Reading the interface of a minibinder for Contactin-4

The starting design is a helical minibinder of 92 residues, set against an Ig-like C2-type domain of human Contactin-4.

Target: PNWIQKINDIHVAMEENVFWECKANGRPKPTYKWLKNGEPLLTRDRIQIEQGTLNITIVNLSDAGMYQCLAENKHGVIFSNAELS

Starting design: SLYEAVKAMADRELEEMARRSGLSSEDYREIRKLLRGVALLILPQGIPLDDIREEIEEQFREAVPRASPEDRERLRRGLWDFVDRLVEERDA

Predicted starting complex, target first:
């Protein structure tokens, strides 16, 4: 797959919201996965994930870290890294 | 924690690479992000290197747009030496 849109570092104040979107081309159409600090990140609580989108509402200190969007199909894996601080 | 250990490994390699090559502040930050990101994919996630090899090369090229060809090649060797060590550590 190839990137159409990557993610970038974000600096936010506490209680603000964060939005990232990554988009990839590919045949077959790629699937997406999100990681925080090397661990799978899934929809829960203040975190909403839908394919290549990630929303974090009401950011707190524990949300700081490295986030990665992975896009994958049978031909390979691409990744995009961003820090939240 | 595993994240902190991985981050420390990547940061040590970056210091070695920076000692051998001049890096702007911006390039230093981009390489740091790349090294940490790759380490987090290889060690905790165990992604096969062949699946991400081309992407690592692409991100490296984007991270050091201003380095001389000689510095870029030296940095590239450092990167791939680090990646190889990560795979060995994972497999040990």
């Amino acid at each position: 797959p190839n990137w159409i849109q990557k993610i970038n570092d974000i600096h936010v104040a506490m209680e603000e919201n964060v939005f990232w979107e990554c988009k990839a081309n590919g045949r077959p159409k790629p699937t997406y996965k999100w990681l925080k600090n090397g661990e799978p990140l899934l929809t829960r609580d203040r975190i909403q994930i839908e394919q290549g989108t990630l929303n974090i509402t009401i950011v707190n200190l524990s949300d700081a870290g490295m986030y990665q969007c992975l896009a994958e199909n049978k031909h390979g894996v691409i990744f995009s890294n961003a820090e939240l601080s | 924690s595993l994240y902190e250990a991985v981050k420390a490994m990547a940061d040590r390699e970056l210091e070695e690479m920076a000692r051998r090559s001049g890096l702007s502040s911006e390039d230093y930050r981009e390489i740091r992000k790349l090294l940490r990101g790759v380490a987090l994919l290889i060690l905790p996630q165990g992604i096969p290197l062949d699946d991400i090899r081309e992407e690592i090369e692409e991100q490296f090229r984007e991270a050091v747009p201003r380095a001389s060809p000689e510095d870029r090649e030296r940095l590239r060797r450092g990167l791939w030496d680090f990646v190889d060590r990560l795979v060995e550590e994972r497999d040990a």

The binder's second and third helices lie on the target's strands, with Leu34, Val38, Leu41, Ile52 and Ile56 gathered around target Phe79. Binder Lys33, Arg36 and Glu62 form salt bridges with target Asp9, Glu83 and Lys6, respectively. All structures and binding effects here are computed, not measured. Each design mutates the template, meaning the best binder so far, initially the starting design.

Problem. Predict the direction in which Y3F/L40E/E55Q shifts affinity.

Solution. Downward; predicted affinity drops sharply. Binder Gln55 lacks the hydrogen bonds Glu55 makes to target Trp3 and the Phe79 backbone. Binder Glu40 keeps leucine's contacts but puts a charge against target Met66, which may be costly.

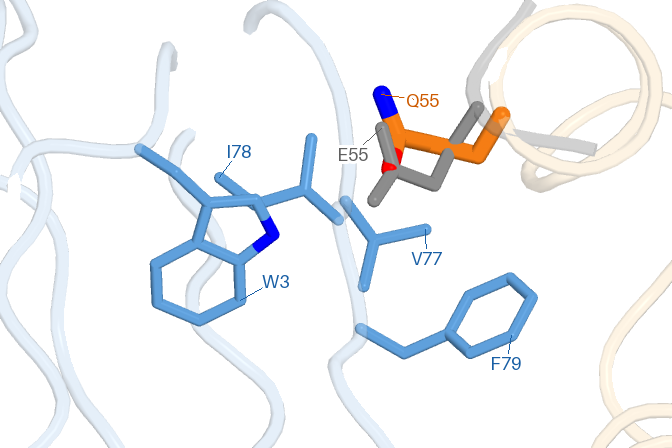
E55Q near target Trp3 and Phe79, with the old side chain gray, the new one orange and target residues blue. In every panel, a dashed line is a polar contact in that particular model; the text counts only contacts that most of the models share.

Problem. What is the binding outcome of D51R/E55D?

Solution. No meaningful shift is predicted, so the template stays. Binder Arg51 adds a hydrogen bond to the target's Asn73 backbone, while the shorter Asp55 no longer reaches target Trp3. These effects may cancel, or both may be small.

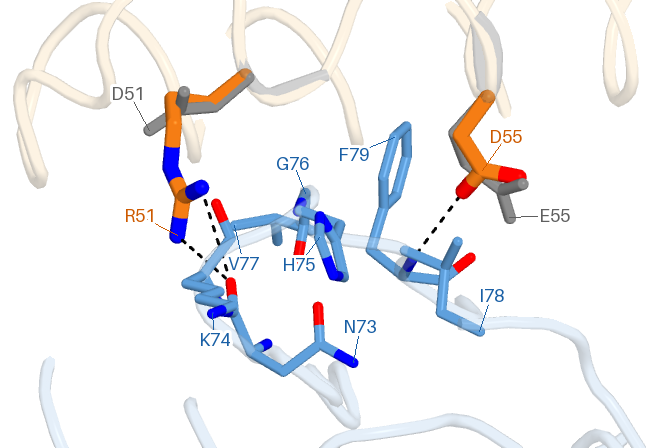
D51R/E55D beside target Asn73, Val77 and Phe79.

Problem. State whether R29K/R36Y/Q59R is favourable for binding.

Solution. Unfavourable, by prediction. Binder Tyr36 gives up the salt bridge to target Glu83, and Arg59 trades a hydrogen bond to the target's Phe79 backbone for a positive charge near target Lys6. Binder position 29 makes no lasting contact either way.

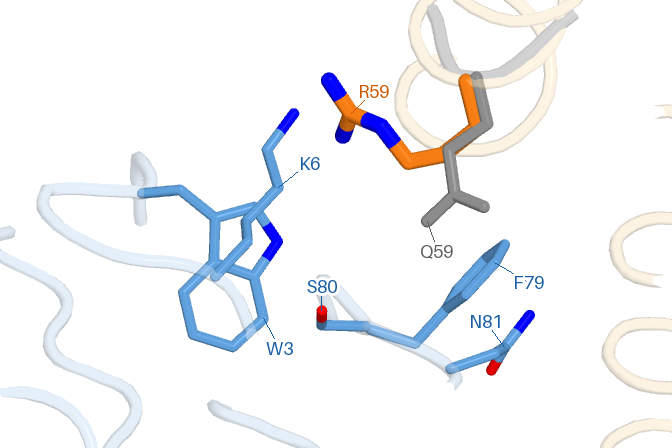
Q59R with target Lys6 and Phe79.

Problem. Could K33L/L34F/V38I give the binder a tighter hold?

Solution. No, the modelled hold is looser. Binder Leu33 cannot pair with target Asp9, and Phe34 leaves target Phe79, only grazing Asn81. Binder Ile38 still meets Phe79, so the extra hydrophobic bulk seems to buy nothing.

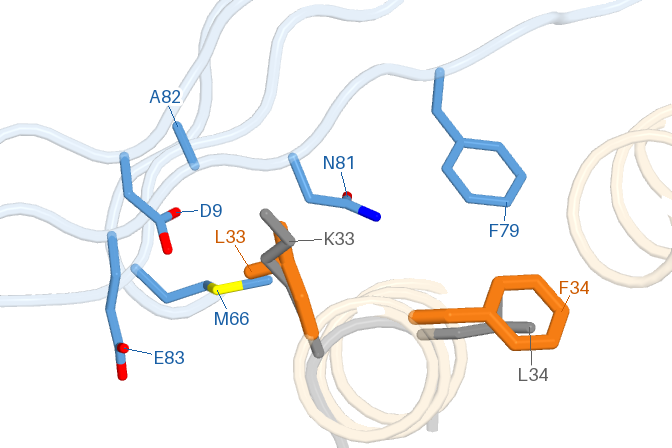
K33L/L34F near target Asp9, Phe79 and Asn81.

Problem. True or false: P44L/Q45I/E55G would cost some binding.

Solution. False; predicted binding is retained, and the template stays. Binder Leu44 and Ile45 rest against target Gly38, though Gln45's hydrogen bond there is gone. Binder Gly55 sheds glutamate's hydrogen bonds and most of its packing, suggesting that this side chain is dispensable.

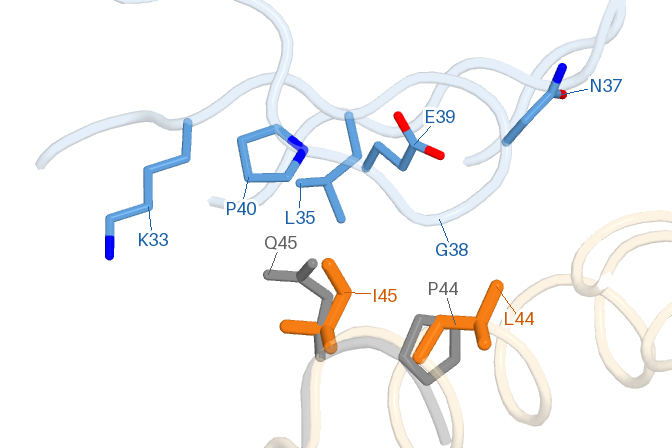
P44L/Q45I beside target Leu35 and Gly38.

Problem. Which way does Y3T/K33N/E55I move affinity?

Solution. Downward; affinity likely drops. Binder Thr3 moves from target Asn37 to Met66, Asn33 loses the Asp9 salt bridge, and Ile55 cannot hydrogen-bond to target Trp3 or Phe79. The whole binder shifts, so the causes are hard to separate.

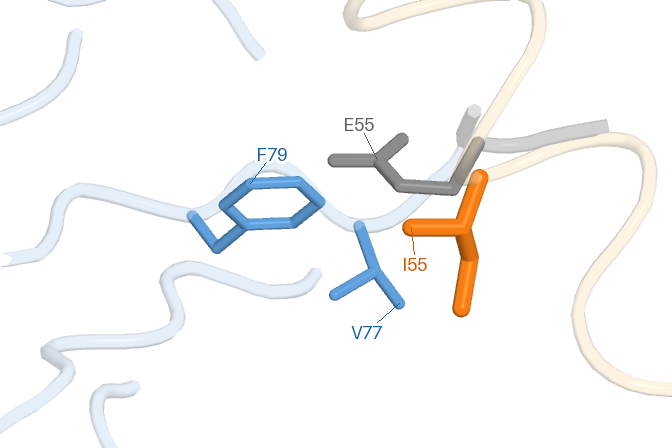
E55I near target Val77 and Phe79, with the old binder laid onto the new pose.

Problem. What happens to binding with K33M/L41A/Q45T?

Solution. No real change is expected, and the template stays. Binder Met33 swaps the Asp9 salt bridge for packing against target Met66. Binder Ala41 loses target Gln68 and Leu70, and Thr45 hardly reaches the target. A new hydrogen bond from binder Tyr3 to target Glu83 may help compensate.

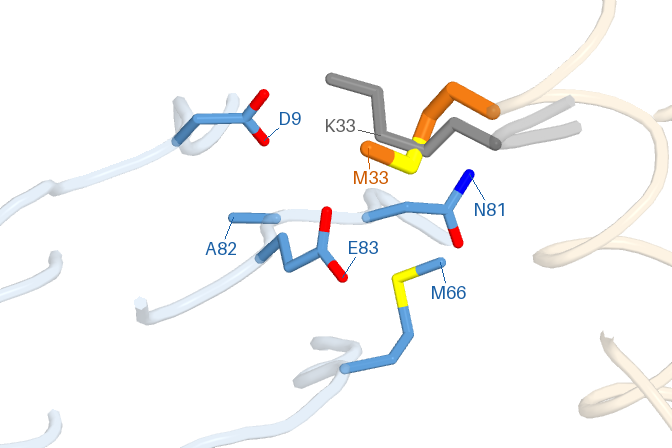
K33M among target Asp9, Met66 and Asn81.

Problem. Is R36H/G37E/P44Y favourable or unfavourable?

Solution. Strongly unfavourable in the prediction, which finds no reliable way to seat the binder. In the template, binder Gly37 lies close enough for its backbone to hydrogen-bond to target Gln68. Glutamate may not fit there, but there are no trustworthy new contacts to confirm it.

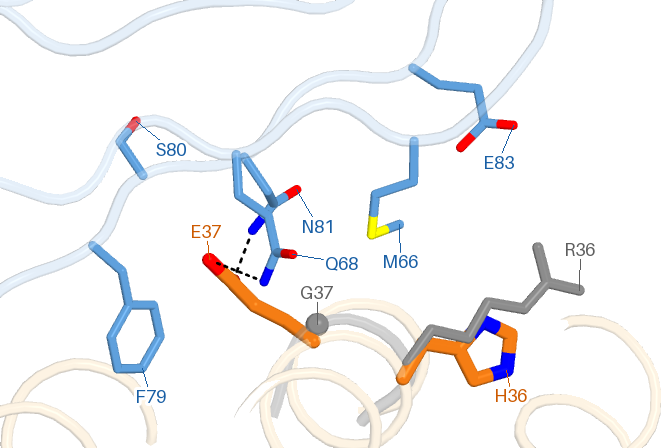
R36H/G37E with target Met66, Gln68 and Glu83.

Problem. Could Y3N/G37S/L40H tighten the hold?

Solution. No, the predicted hold loosens. Binder Ser37 and His40 add hydrogen bonds to target Asn81 and the Asn37 backbone, respectively, but position 40 loses target Met66 and binder Leu34 leaves target Phe79. The new bonds apparently do not repay the lost packing.

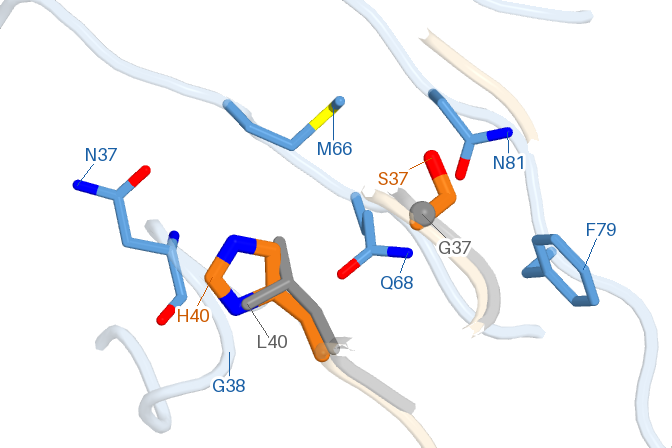
G37S/L40H near target Asn37, Gln68 and Asn81.

Problem. True or false: L41A/E55L would cost some binding.

Solution. True; the computed loss is large. Binder Ala41 again loses target Gln68 and Leu70, Leu55 lacks glutamate's hydrogen bonds, and the backbone link from binder Asp51 to target Val77 breaks. Since L41A is tolerated in other company, suspicion falls on Leu55 or the combination.

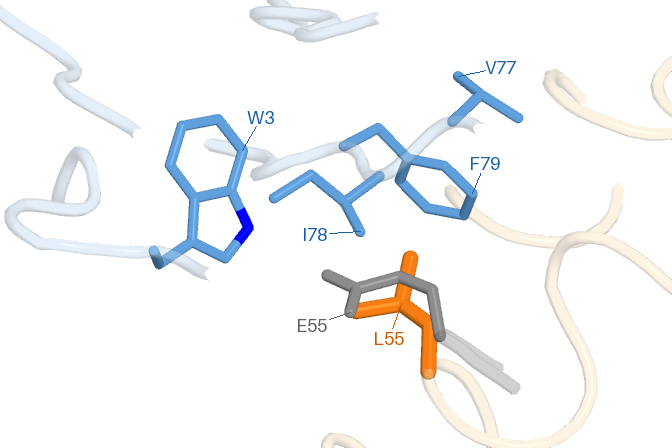
E55L beside target Trp3, Ile78 and Phe79.

Problem. Predict how P44Q/D51R/I52M shifts affinity.

Solution. Upward; affinity likely rises, and this design becomes the template. Unlike proline, binder Gln44 hydrogen-bonds to target Glu39 and the backbone of Asn37 and Gly38. Binder Arg51 adds a salt bridge to target Glu72 and a bond to the Asn73 backbone, while Met52 stays on target Phe79. The added polar contacts plausibly help, though no mutation is tested alone.

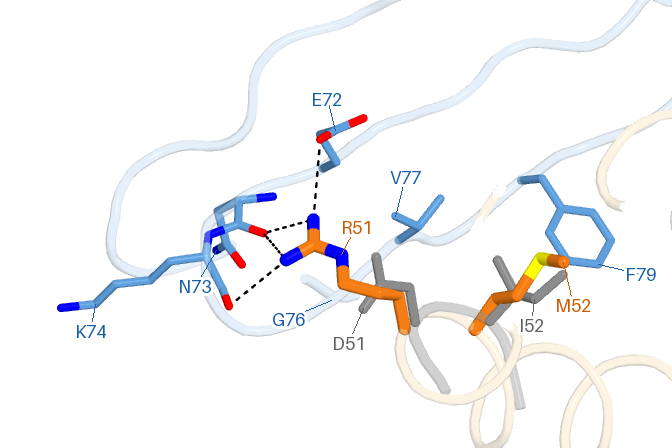
D51R/I52M with target Glu72, Asn73 and Phe79.

Problem. What is the binding outcome of K33E/R51P/E55S?

Solution. A large predicted reduction. Binder Glu33 turns the attraction to target Asp9 into likely repulsion. Binder Pro51 forfeits the links to target Glu72 and Asn73, and Ser55 loses target Trp3.

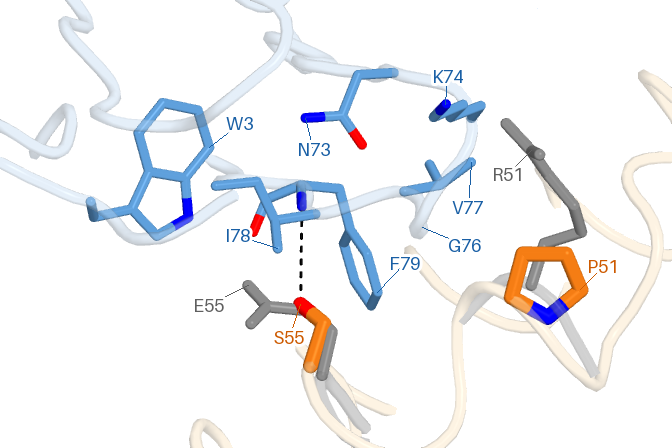
R51P/E55S near target Trp3, Asn73 and Val77.

Problem. State whether R36T/L40A favours binding.

Solution. It does, by prediction, and both mutations join the template. Binder Thr36 keeps target Met66 but drops the Glu83 salt bridge, and Ala40 only brushes the surface where leucine meets target Asn37 and Gly38. The contacts do not explain the gain; perhaps smaller side chains let the helix settle better.

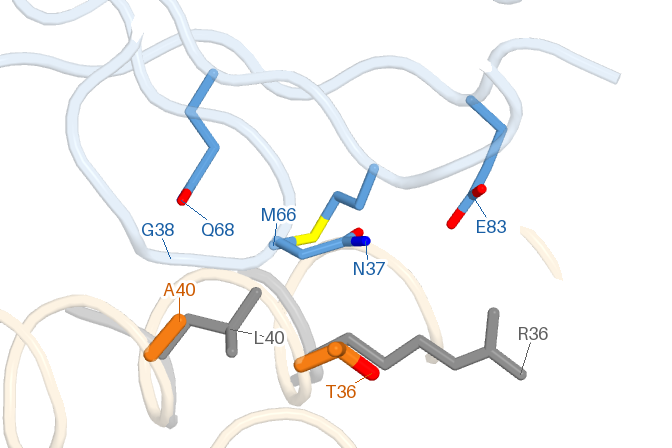
R36T/L40A facing target Gly38, Met66 and Glu83.

Problem. Could E55Q/Q59R strengthen the hold?

Solution. No, a looser hold is expected. Binder Gln55 again lacks the bonds to target Trp3 and the Phe79 backbone, although Arg59 keeps its own bond to that backbone. Removing a negative charge and adding a positive one may be unwelcome near target Lys6.

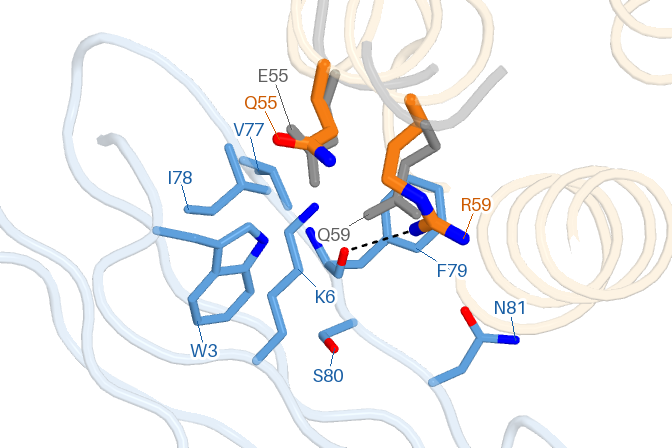
E55Q/Q59R with target Trp3, Lys6 and Phe79.

Problem. True or false: L2M/Y3F/E55S would cost some binding.

Solution. False; modelled binding holds, and the template stays. Binder Met2 has no regular target contact, and Phe3 covers target Asn37 and Met66 as tyrosine does. Binder Ser55 packs against target Ile78 and Phe79 without glutamate's hydrogen bonds. This tolerance suggests that the loss with K33E/R51P/E55S comes mainly from the other two mutations.

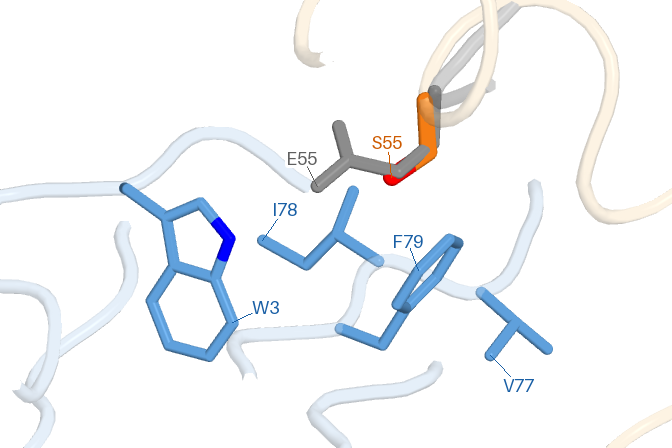
E55S beside target Trp3, Ile78 and Phe79.

Problem. In which direction does Q44Y/Q45Y/E55V shift affinity?

Solution. Downward, and steeply so in the prediction. The tyrosines keep some packing but lose the glutamines' hydrogen bonds to target Lys33, Asn37, Gly38 and Glu39. Binder Val55 makes no hydrogen bonds to the target, and Leu34 and Val38 lift off target Phe79, suggesting a poorer overall fit.

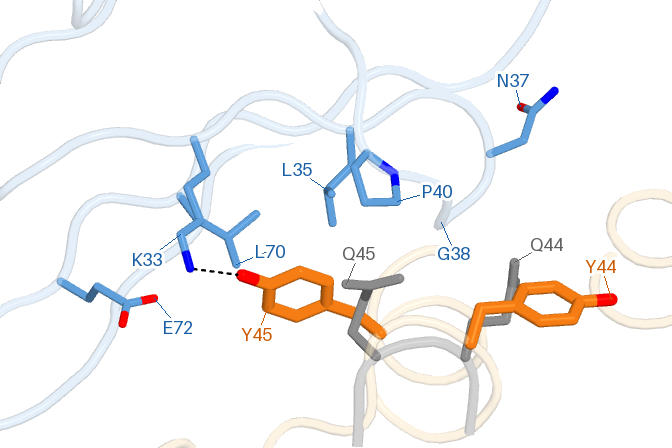
Q44Y/Q45Y near target Lys33, Leu35 and Gly38.

Problem. What does G37S/M52F do to binding?

Solution. A reduction is predicted. Binder Phe52 touches target Val77 and Phe79, as methionine does in this template. Binder Ser37 gains a hydrogen bond to target Asn81, but binder Lys33 loses its own, and Leu41 leaves target Gln68. Even serine may crowd this spot.

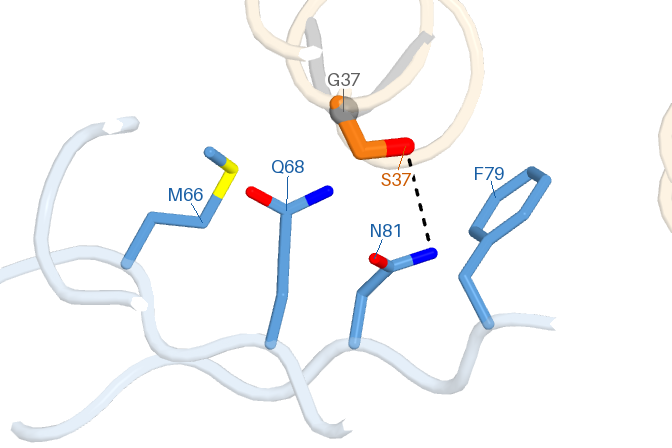
G37S among target Gln68, Phe79 and Asn81.

Problem. Is E13R/E62D favourable or unfavourable?

Solution. Neither; it looks neutral in the model, and the template stays. Binder position 13 has no lasting target contact, and Asp62 keeps the salt bridge to target Lys6. Charge seems to matter more than length there.

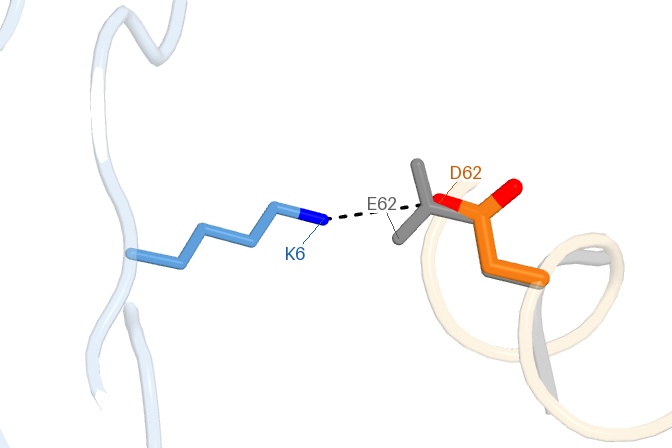
E62D opposite target Lys6.

The best design overall carries R36T/L40A/P44Q/D51R/I52M. It is predicted to bind better than the starting design, and its interface is modelled with confidence.

Final design: SLYEAVKAMADRELEEMARRSGLSSEDYREIRKLLTGVAALILQQGIPLDRMREEIEEQFREAVPRASPEDRERLRRGLWDFVDRLVEERDA

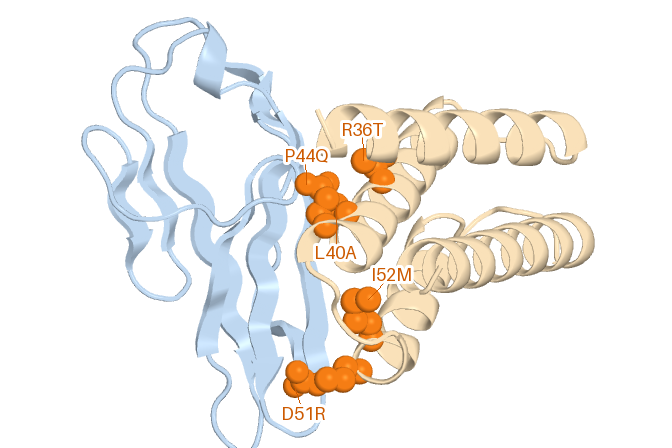
The final complex, with the target pale blue, the binder pale orange and side chains that differ from the start as orange spheres.

What, then, does this target want? Because mutations come in groups, the lessons for single positions are inferences. The predictions favour an aliphatic patch around target Phe79, supplied by binder Leu34, Val38, Leu41, Met52 and Ile56. They favour glycine at binder position 37, against target Gln68, and small residues at 36 and 40, near target Met66.

Around that core, they favour polar partners: binder Gln44 and Gln45 for the target's loop from Asn37 to Glu39, Arg51 for target Glu72 and Asn73, Gln59 for the target's Phe79 backbone, and an acid at 62 for target Lys6. Binder position 33 suits lysine, opposite target Asp9, though methionine is tolerated. Binder position 55 accepts glutamate or something small, such as aspartate, serine or glycine.

The choices to avoid are those seen only in designs predicted to bind less well: an acid at binder position 33, anything larger than glycine at 37, aromatic rings at 34, 36, 40, 44, 45 or 52, arginine at 59, and glutamine or a branched hydrophobic side chain at 55.